# Minibinder variants against a Sinorhizobium acetyltransferase

The target is a histone acetyltransferase HPA2-related acetyltransferase from Sinorhizobium.

Target sequence: MLDEGALPFGLVAHDGATYLGSALIIFCDLEERPQYAPWVAAVWVDADHRRRGIGRALVRRAAEATFDLGHDVAYLCALPEKRSFYEAFGWRRVEEDVGPHGLTVLTFSRGV

Starting binder: QNIEIKKVEANIGTSFLMKLGFSKKEAMSFILRYIAYLDLNGRSDYAERFEEAIEDEDEEFLEFAETFKRNMKQ

Backbone model:
Amino acid sequence: MLDEGALPFGLVAHDGATYLGSALIIFCDLEERPQYAPWVAAVWVDADHRRRGIGRALVRRAAEATFDLGHDVAYLCALPEKRSFYEAFGWRRVEEDVGPHGLTVLTFSRGV
Amino acid sequence: QNIEIKKVEANIGTSFLMKLGFSKKEAMSFILRYIAYLDLNGRSDYAERFEEAIEDEDEEFLEFAETFKRNMKQ
Repeated sequence: MLDEGALPFGLVAHDGATYLGSALIIFCDLEERPQYAPWVAAVWVDADHRRRGIGRALVRRAAEATFDLGHDVAYLCALPEKRSFYEAFGWRRVEEDVGPHGLTVLTFSRGV
Repeated sequence: QNIEIKKVEANIGTSFLMKLGFSKKEAMSFILRYIAYLDLNGRSDYAERFEEAIEDEDEEFLEFAETFKRNMKQ
């Protein structure tokens, strides 16, 4: 069993030959909280393709991928103005005001 | 809509990109975008051998990395 060989990895969203966006799944995205793992991080959708649900799809698929690896919980951190986006589809706050940028830590649990 | 999501390895090349001034997260994000770029431009076998491009210090790779870094703040 090689748990480390499963991380880090990424997800790329595309439409044929067109890149739409990506996300990372990594061991640590917040150095102040090394006890949380793994993280969905660096969620990006190119500006021309936003508001099409791609970010939500990337994040959901990332959480599902962590569950497929045997984890029960996925983490992410976000600026306060972004947390309602994640909460709208099932992410829950676990900590606020973490680090110099005041990040919110959110989690998504298997089976939700 | 023909939106597809595929899994991509992101554990290769981060230390080299960090020497170029990337943070670890930026390096991983670049790796995903560069592999996608190669795949979307018909170089899927080259994208699968991404490690070789890094080891050879391929000029196209280095130019793409520098351009990506400059444009990351958009």

All structures and binding effects described here come from computation rather than experiment.

## 1. I3T + K7R + K25Q + L40Q

In the starting binder, our first baseline, Ile3 packs against target Leu20 and Ile54, and Lys7 against target Phe9. Binder Lys25 forms a salt bridge with target Asp29, while Leu40 rests on target Ala17 and Tyr19.

Predicted affinity falls, and no reliable binding mode emerges. Losing hydrophobic surface and a charge pair together could explain this.

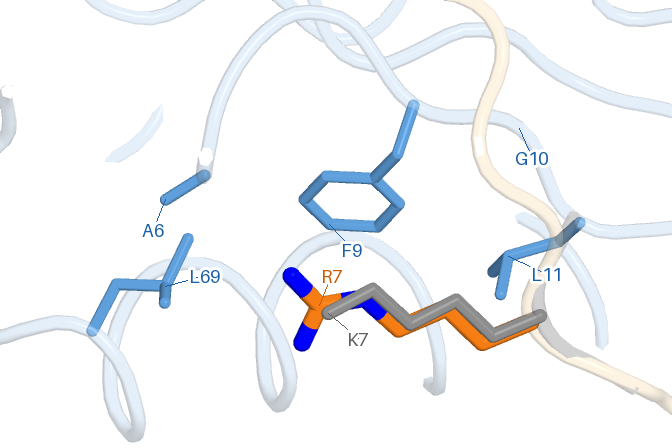
K7R near target Phe9 and Leu11, with the old side chain gray, the new one orange and target residues blue. In every panel, a dashed line is a polar contact in that particular model; some don't hold up in repeat predictions, and the text doesn't count them.

## 2. I3L + E4K + K7R + L62I

Alongside Ile3 and Lys7, this variant changes the binder's Glu4, a strand residue paired through its backbone with target His14, and Leu62, away from the interface.

Predicted binding is essentially unchanged, so the baseline stays. Leu3 shifts to target Ala13, Lys4 keeps the pairing, and Arg7 adds a hydrogen bond to the backbone of target Ala6. K7R now looks an unlikely cause of the previous loss.

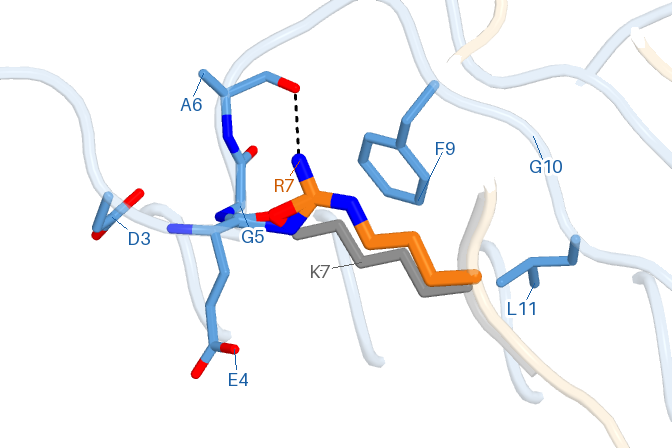
K7R beside target Gly5, Ala6 and Phe9.

## 3. E4N + L32E

Binder Glu4 lies against target His14, and Leu32, in the second helix, covers target Gly10, Val12, Ser22 and Leu24.

The variant ranks worse and cannot be placed confidently. Burying a carboxylate on this largely nonpolar patch is probably costly, though Asn4 may also weaken the strand.

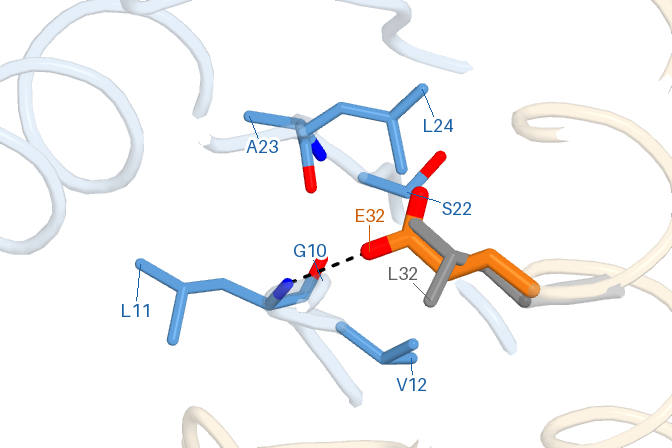
L32E facing target Gly10, Val12, Ser22 and Leu24.

## 4. N2E + K7E + L40S + E66K

The binder's Asn2 grazes target His14 to Gly16, Lys7 touches target Phe9, and Leu40 meets target Ala17 and Tyr19. Binder Glu66 has no lasting contact.

The ranking holds level, and the baseline is kept. Glu7 packs against target Phe9 and Leu11, suggesting that its aliphatic stem matters more than its charge. Ser40 hydrogen-bonds to the backbone of target Ala17, perhaps offsetting lost packing.

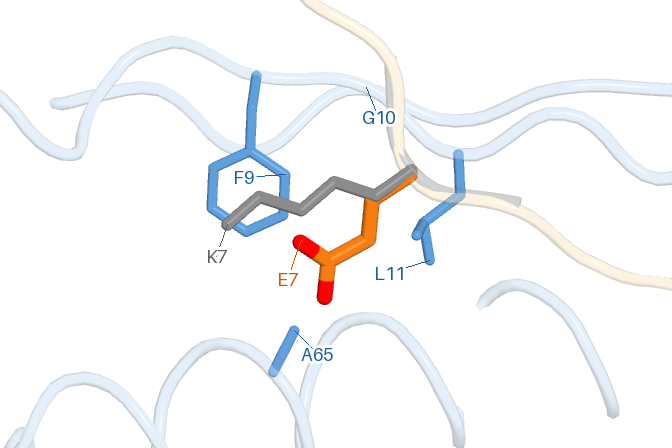
K7E next to target Phe9 and Leu11.

## 5. E4D + K25G + S29G + L40F

Binder Glu4 pairs with target His14, Lys25 with target Asp29, and Leu40 packs on target Ala17 and Tyr19. Binder Ser29 only brushes target Leu24 and Ala42.

This combination underperforms in silico, leaving the pose uncertain. The salt bridge is impossible, and two glycines may loosen the second helix, but no mutation can be singled out.

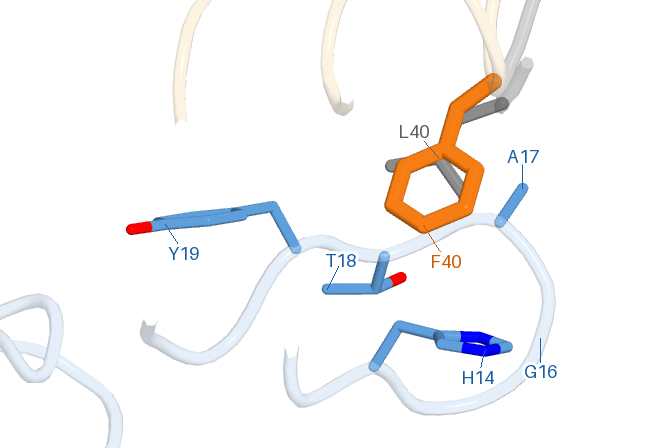
L40F near target His14, Ala17 and Tyr19.

## 6. A10V + A47I

The binder's Ala10, in the loop after its strand, touches target Phe9. Ala47, in its third helix, makes no steady contact.

Predicted affinity rises, and this becomes the baseline. Val10 stays on target Phe9, and binder Ala36 gains contact with target Tyr19. More nonpolar surface against the aromatic ring may help, although Ile47 could contribute through the fold.

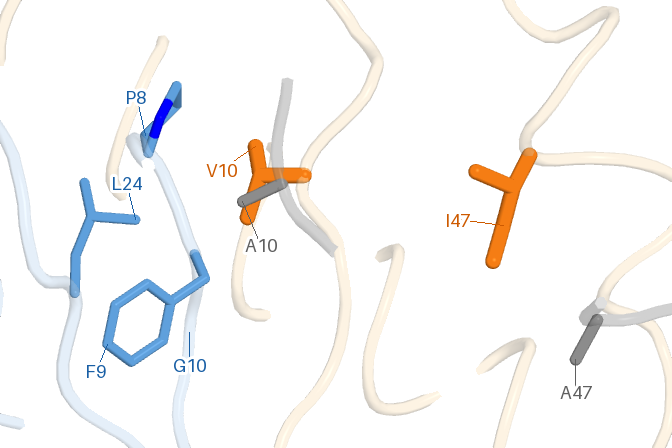
A10V + A47I, with target Pro8, Phe9 and Leu24.

## 7. N2F + L32F

Binder Asn2 skims target His14 and Asp15, while Leu32 now sits on target Ser22, Ala23 and Leu24.

Predicted binding is reduced, with no dependable pose. A rigid ring at position 32 may fit poorly between the binder's helix and the target's sheet, though Phe2 could share the blame.

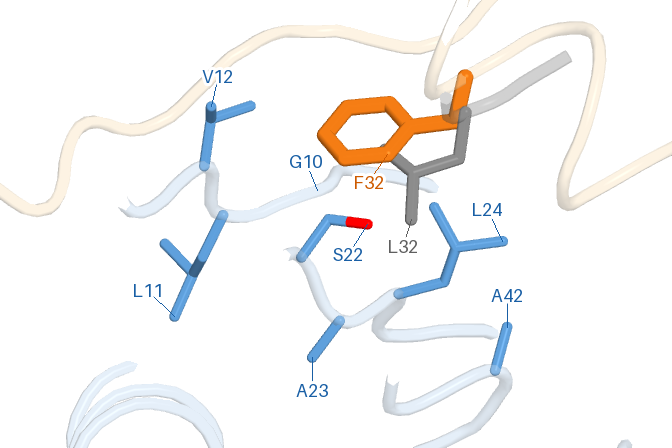
L32F over target Val12, Ser22, Ala23 and Leu24.

## 8. K6H + L32H

The same binder leucine changes along with Lys6, which pairs with the backbone of target Val12 and leans on target His14.

Predicted affinity falls sharply, and the complex is poorly defined. Acidic, aromatic and polar replacements of Leu32 have all accompanied losses, suggesting an aliphatic preference, although none was tested alone.

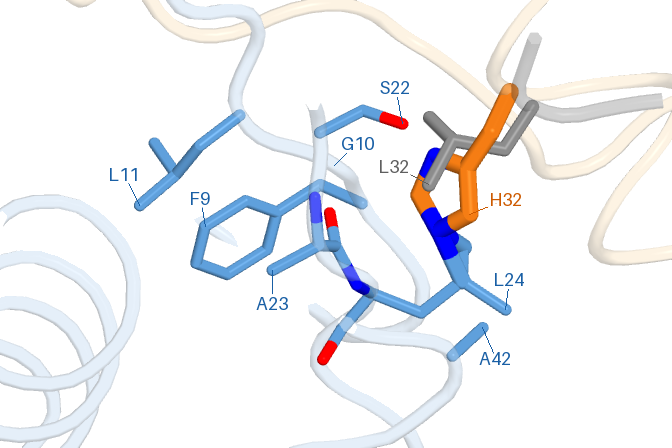
L32H near target Gly10, Ser22 and Leu24.

## 9. I3V + K24L

Binder Ile3 touches target Leu20 and Ile54, whereas Lys24 scarcely reaches target Glu31.

There is little change in predicted binding, and neither mutation is kept. Val3 retains only target Leu20, and Leu24 of the binder has no stable partner. A smaller hydrophobe seems adequate at position 3.

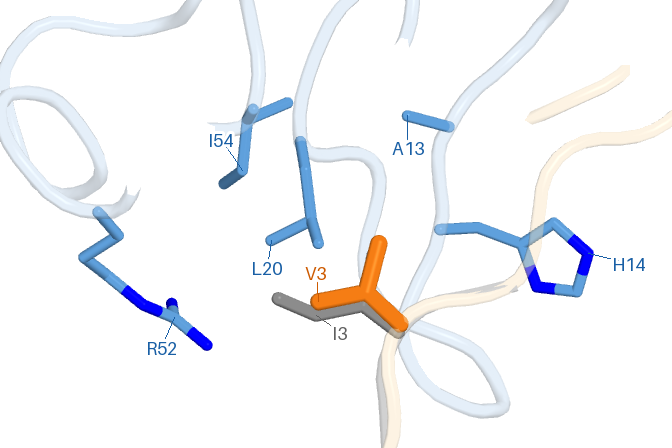
I3V beside target Leu20 and Ile54.

## 10. I5F + Q74W

The binder's Ile5 sits between the target's sheet (Leu11, Ala13) and helix (Ala57, Leu58, Arg61). Its terminal Gln74 lies off the interface.

The variant ranks about the same, leaving the baseline in place. Phe5 reaches the same partners, so the groove apparently accepts a ring, though binder Lys6 and Val8 lose some packing.

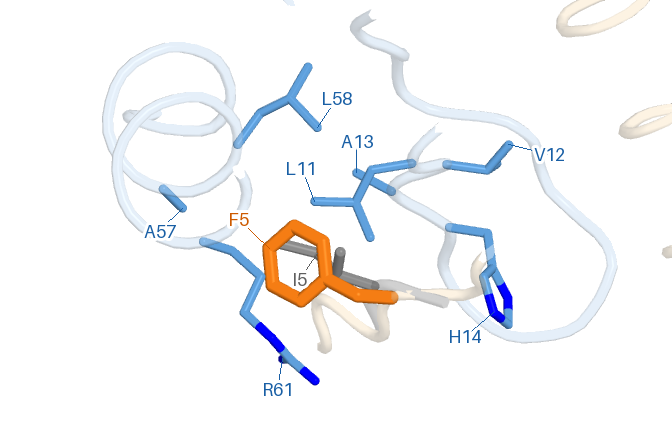
I5F among target Leu11, Ala13, Ala57, Leu58 and Arg61.

## 11. I3N + V10E

These hydrophobic residues flank the binder's strand, Ile3 on target Leu20 and Ile54, and Val10 on target Phe9.

The pair ranks far worse and yields no trustworthy pose. Polar groups probably pay to shed water at these sites and get little back, consistent with the earlier variant containing Thr3.

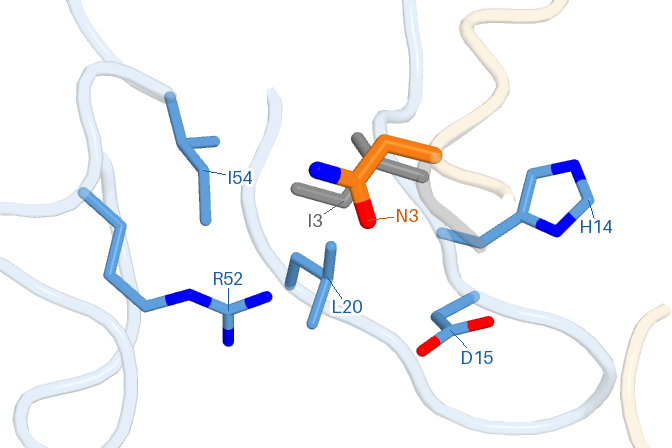
I3N near target Leu20 and Ile54.

## 12. V8Y + R43A

Binder Val8 pairs with the backbone of target Gly10 and packs on target Gly10 and Val12. Arg43, in a binder loop, has no steady target partner.

Predicted binding is greatly improved, giving a new baseline. Tyr8 keeps the pairing and the target Val12 contact. Binder Lys7 gains target Leu11 and Asn11 gains target Pro8, while some packing elsewhere disappears. The ring may cover the sheet better, but the contacts alone explain neither the size of the gain nor Ala43's share.

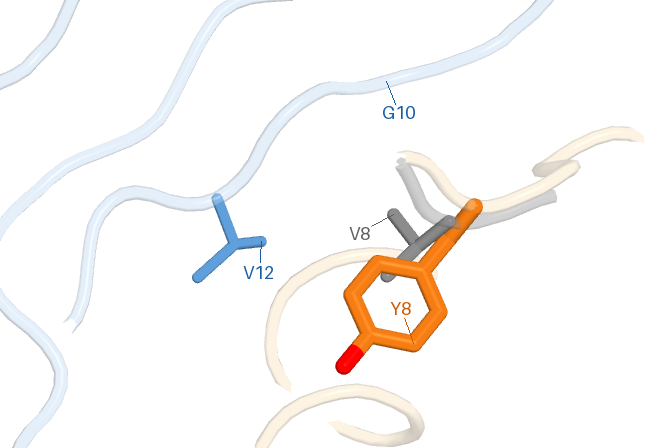
V8Y over target Gly10 and Val12.

## 13. I5V + V10I

Binder Ile5 fills the groove between the target's sheet and helix, and Val10 contacts target Pro8 and Phe9.

Predicted affinity stays level, so the baseline stands. Val5 no longer reaches target Ala57 or Leu58, while Ile10 adds a backbone hydrogen bond to target Pro8. The effects may cancel, or both may be small.

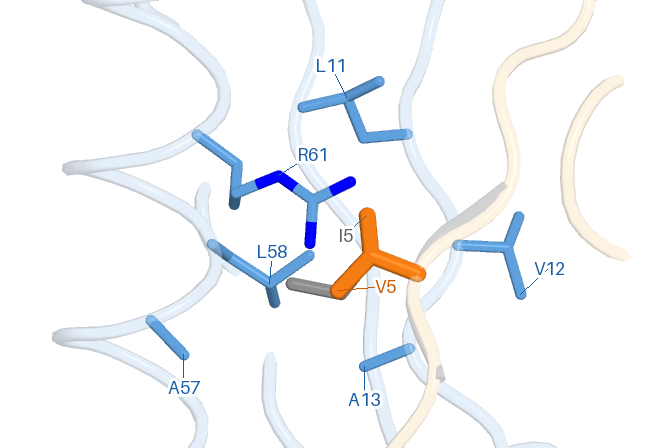
I5V with target Leu11, Ala13, Ala57, Leu58 and Arg61.

## 14. Q1L + N11Q + K25Y + S29D

The binder's Gln1 grazes target Asp15 and Arg52, Asn11 touches target Pro8, Lys25 pairs with target Asp29, and Ser29 brushes target Leu24 and Ala42.

Despite the breadth of the changes, the pose stays defined, but the variant underperforms in silico. Leu1 gains packing and Tyr25 meets target Ile26, yet the salt bridge disappears, binder Met28 loses target Ile26, and Ile3 loses target Leu20. Every variant lacking Lys25 has ranked worse, implicating the charge pair without isolating it.

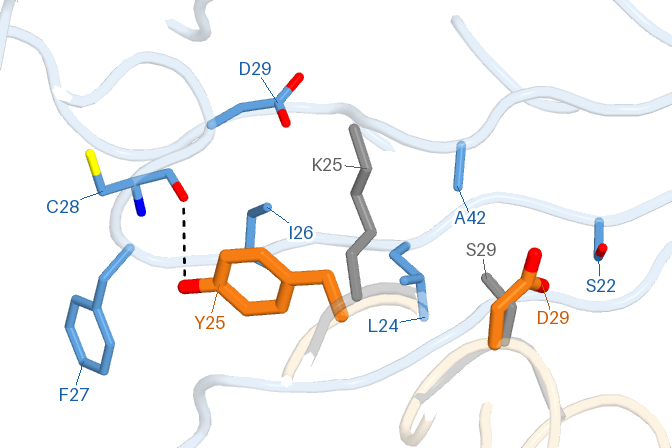
K25Y + S29D near target Leu24, Ile26, Asp29 and Ala42.

## 15. Q1T + Y8F

Binder Gln1 lightly touches target Asp15 and Arg52, while Tyr8 pairs with target Gly10 and covers target Val12.

Predicted affinity falls. Phe8 preserves both interactions, and Thr1 barely reaches target Asp15. The tyrosine hydroxyl may matter, but no contact accounts for it, and Q1T could be responsible.

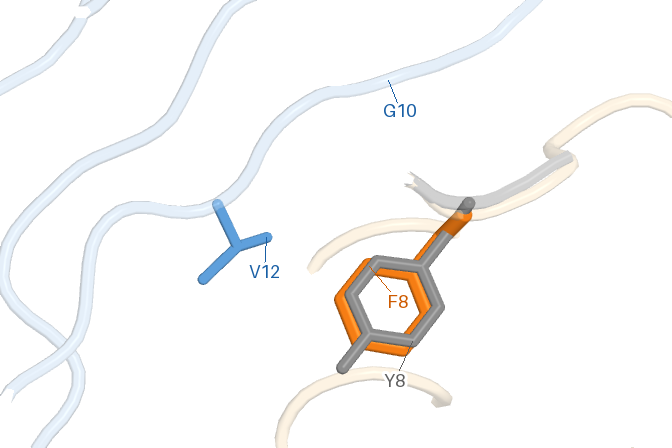
Y8F against target Gly10 and Val12.

## 16. K6Y + A36Q

Both binder residues meet target Val12, Lys6 through backbone pairing and Ala36 through packing from the second helix.

Predicted binding is strongly reduced. The strand slips register: Tyr6 pairs with target Gly10, and Asn2 replaces Glu4 opposite target His14, while Ile3 leaves its hydrophobic patch. Gln36 touches target Val12 and Tyr19. Tyr6 may be competing for Tyr8's site, or Gln36 may crowd the sheet.

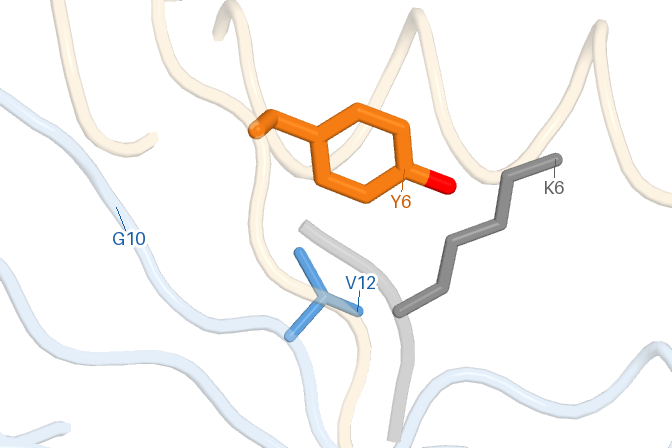
K6Y near target Gly10 and Val12, with the old binder laid onto the new pose.

## 17. E4K + E9P + A53L + L62I

Binder Glu4 pairs with and packs against target His14, and Glu9 skims target Pro8 and Phe9. Ala53 and Leu62 sit in binder helices away from the target.

The variant outperforms the baseline in silico and replaces it. Lys4 preserves the interactions with target His14, Pro9 makes no steady contact, and binder Val10 gains target Leu24. E4K and L62I appeared earlier in a neutral variant, so loop stiffening by Pro9 or better helix packing by Leu53 is a plausible, unproven explanation.

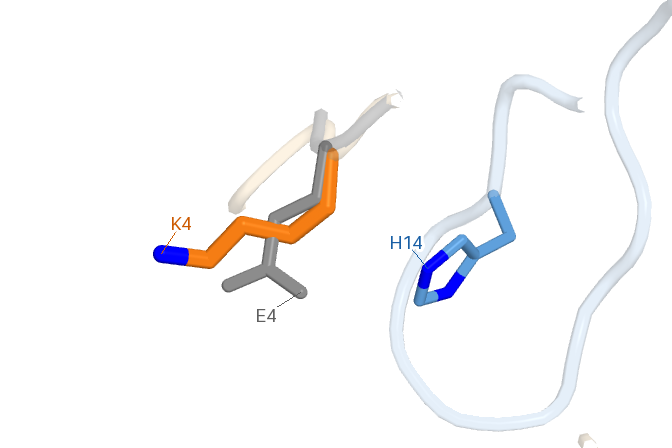
E4K beside target His14.

## What the target wants from a binder

Variant 17 is the best design, ranking far above the start with a confidently predicted interface. It carries E4K + V8Y + E9P + A10V + R43A + A47I + A53L + L62I.

Final binder: QNIKIKKYPVNIGTSFLMKLGFSKKEAMSFILRYIAYLDLNGASDYIERFEELIEDEDEEFIEFAETFKRNMKQ

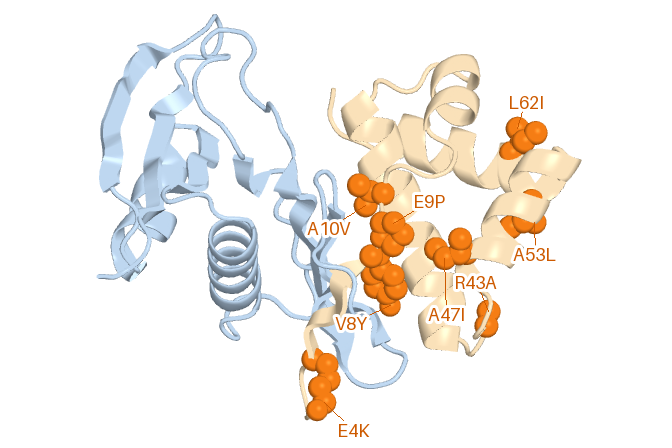
The final complex, with the target pale blue, the binder pale orange and side chains that differ from the start as orange spheres.

The predictions favor a binder strand that extends the target's sheet, with positions 4, 6 and 8 paired to target His14, Val12 and Gly10. Long, flexible side chains suit positions 4, 6 and 7, and tyrosine suits 8. Hydrophobic residues anchor the strand: an aliphatic at 3 against target Leu20 and Ile54, anything from valine to phenylalanine in the groove at 5, and valine or isoleucine at 10 against target Pro8 and Phe9.

Along the binder's second helix, they favor Lys25 opposite target Asp29, Met28 and Leu32 on the nonpolar face of the sheet, and a small residue at 36. Binder Arg33 packs against target Tyr19, and position 40 accepts leucine or serine.

Since every variant combined mutations, the cautions are inferences. The predictions disfavor polar residues at 3 and 10, asparagine or aspartate at 4, rings at 6, charges or rings at 32, and loss of the salt bridge at 25.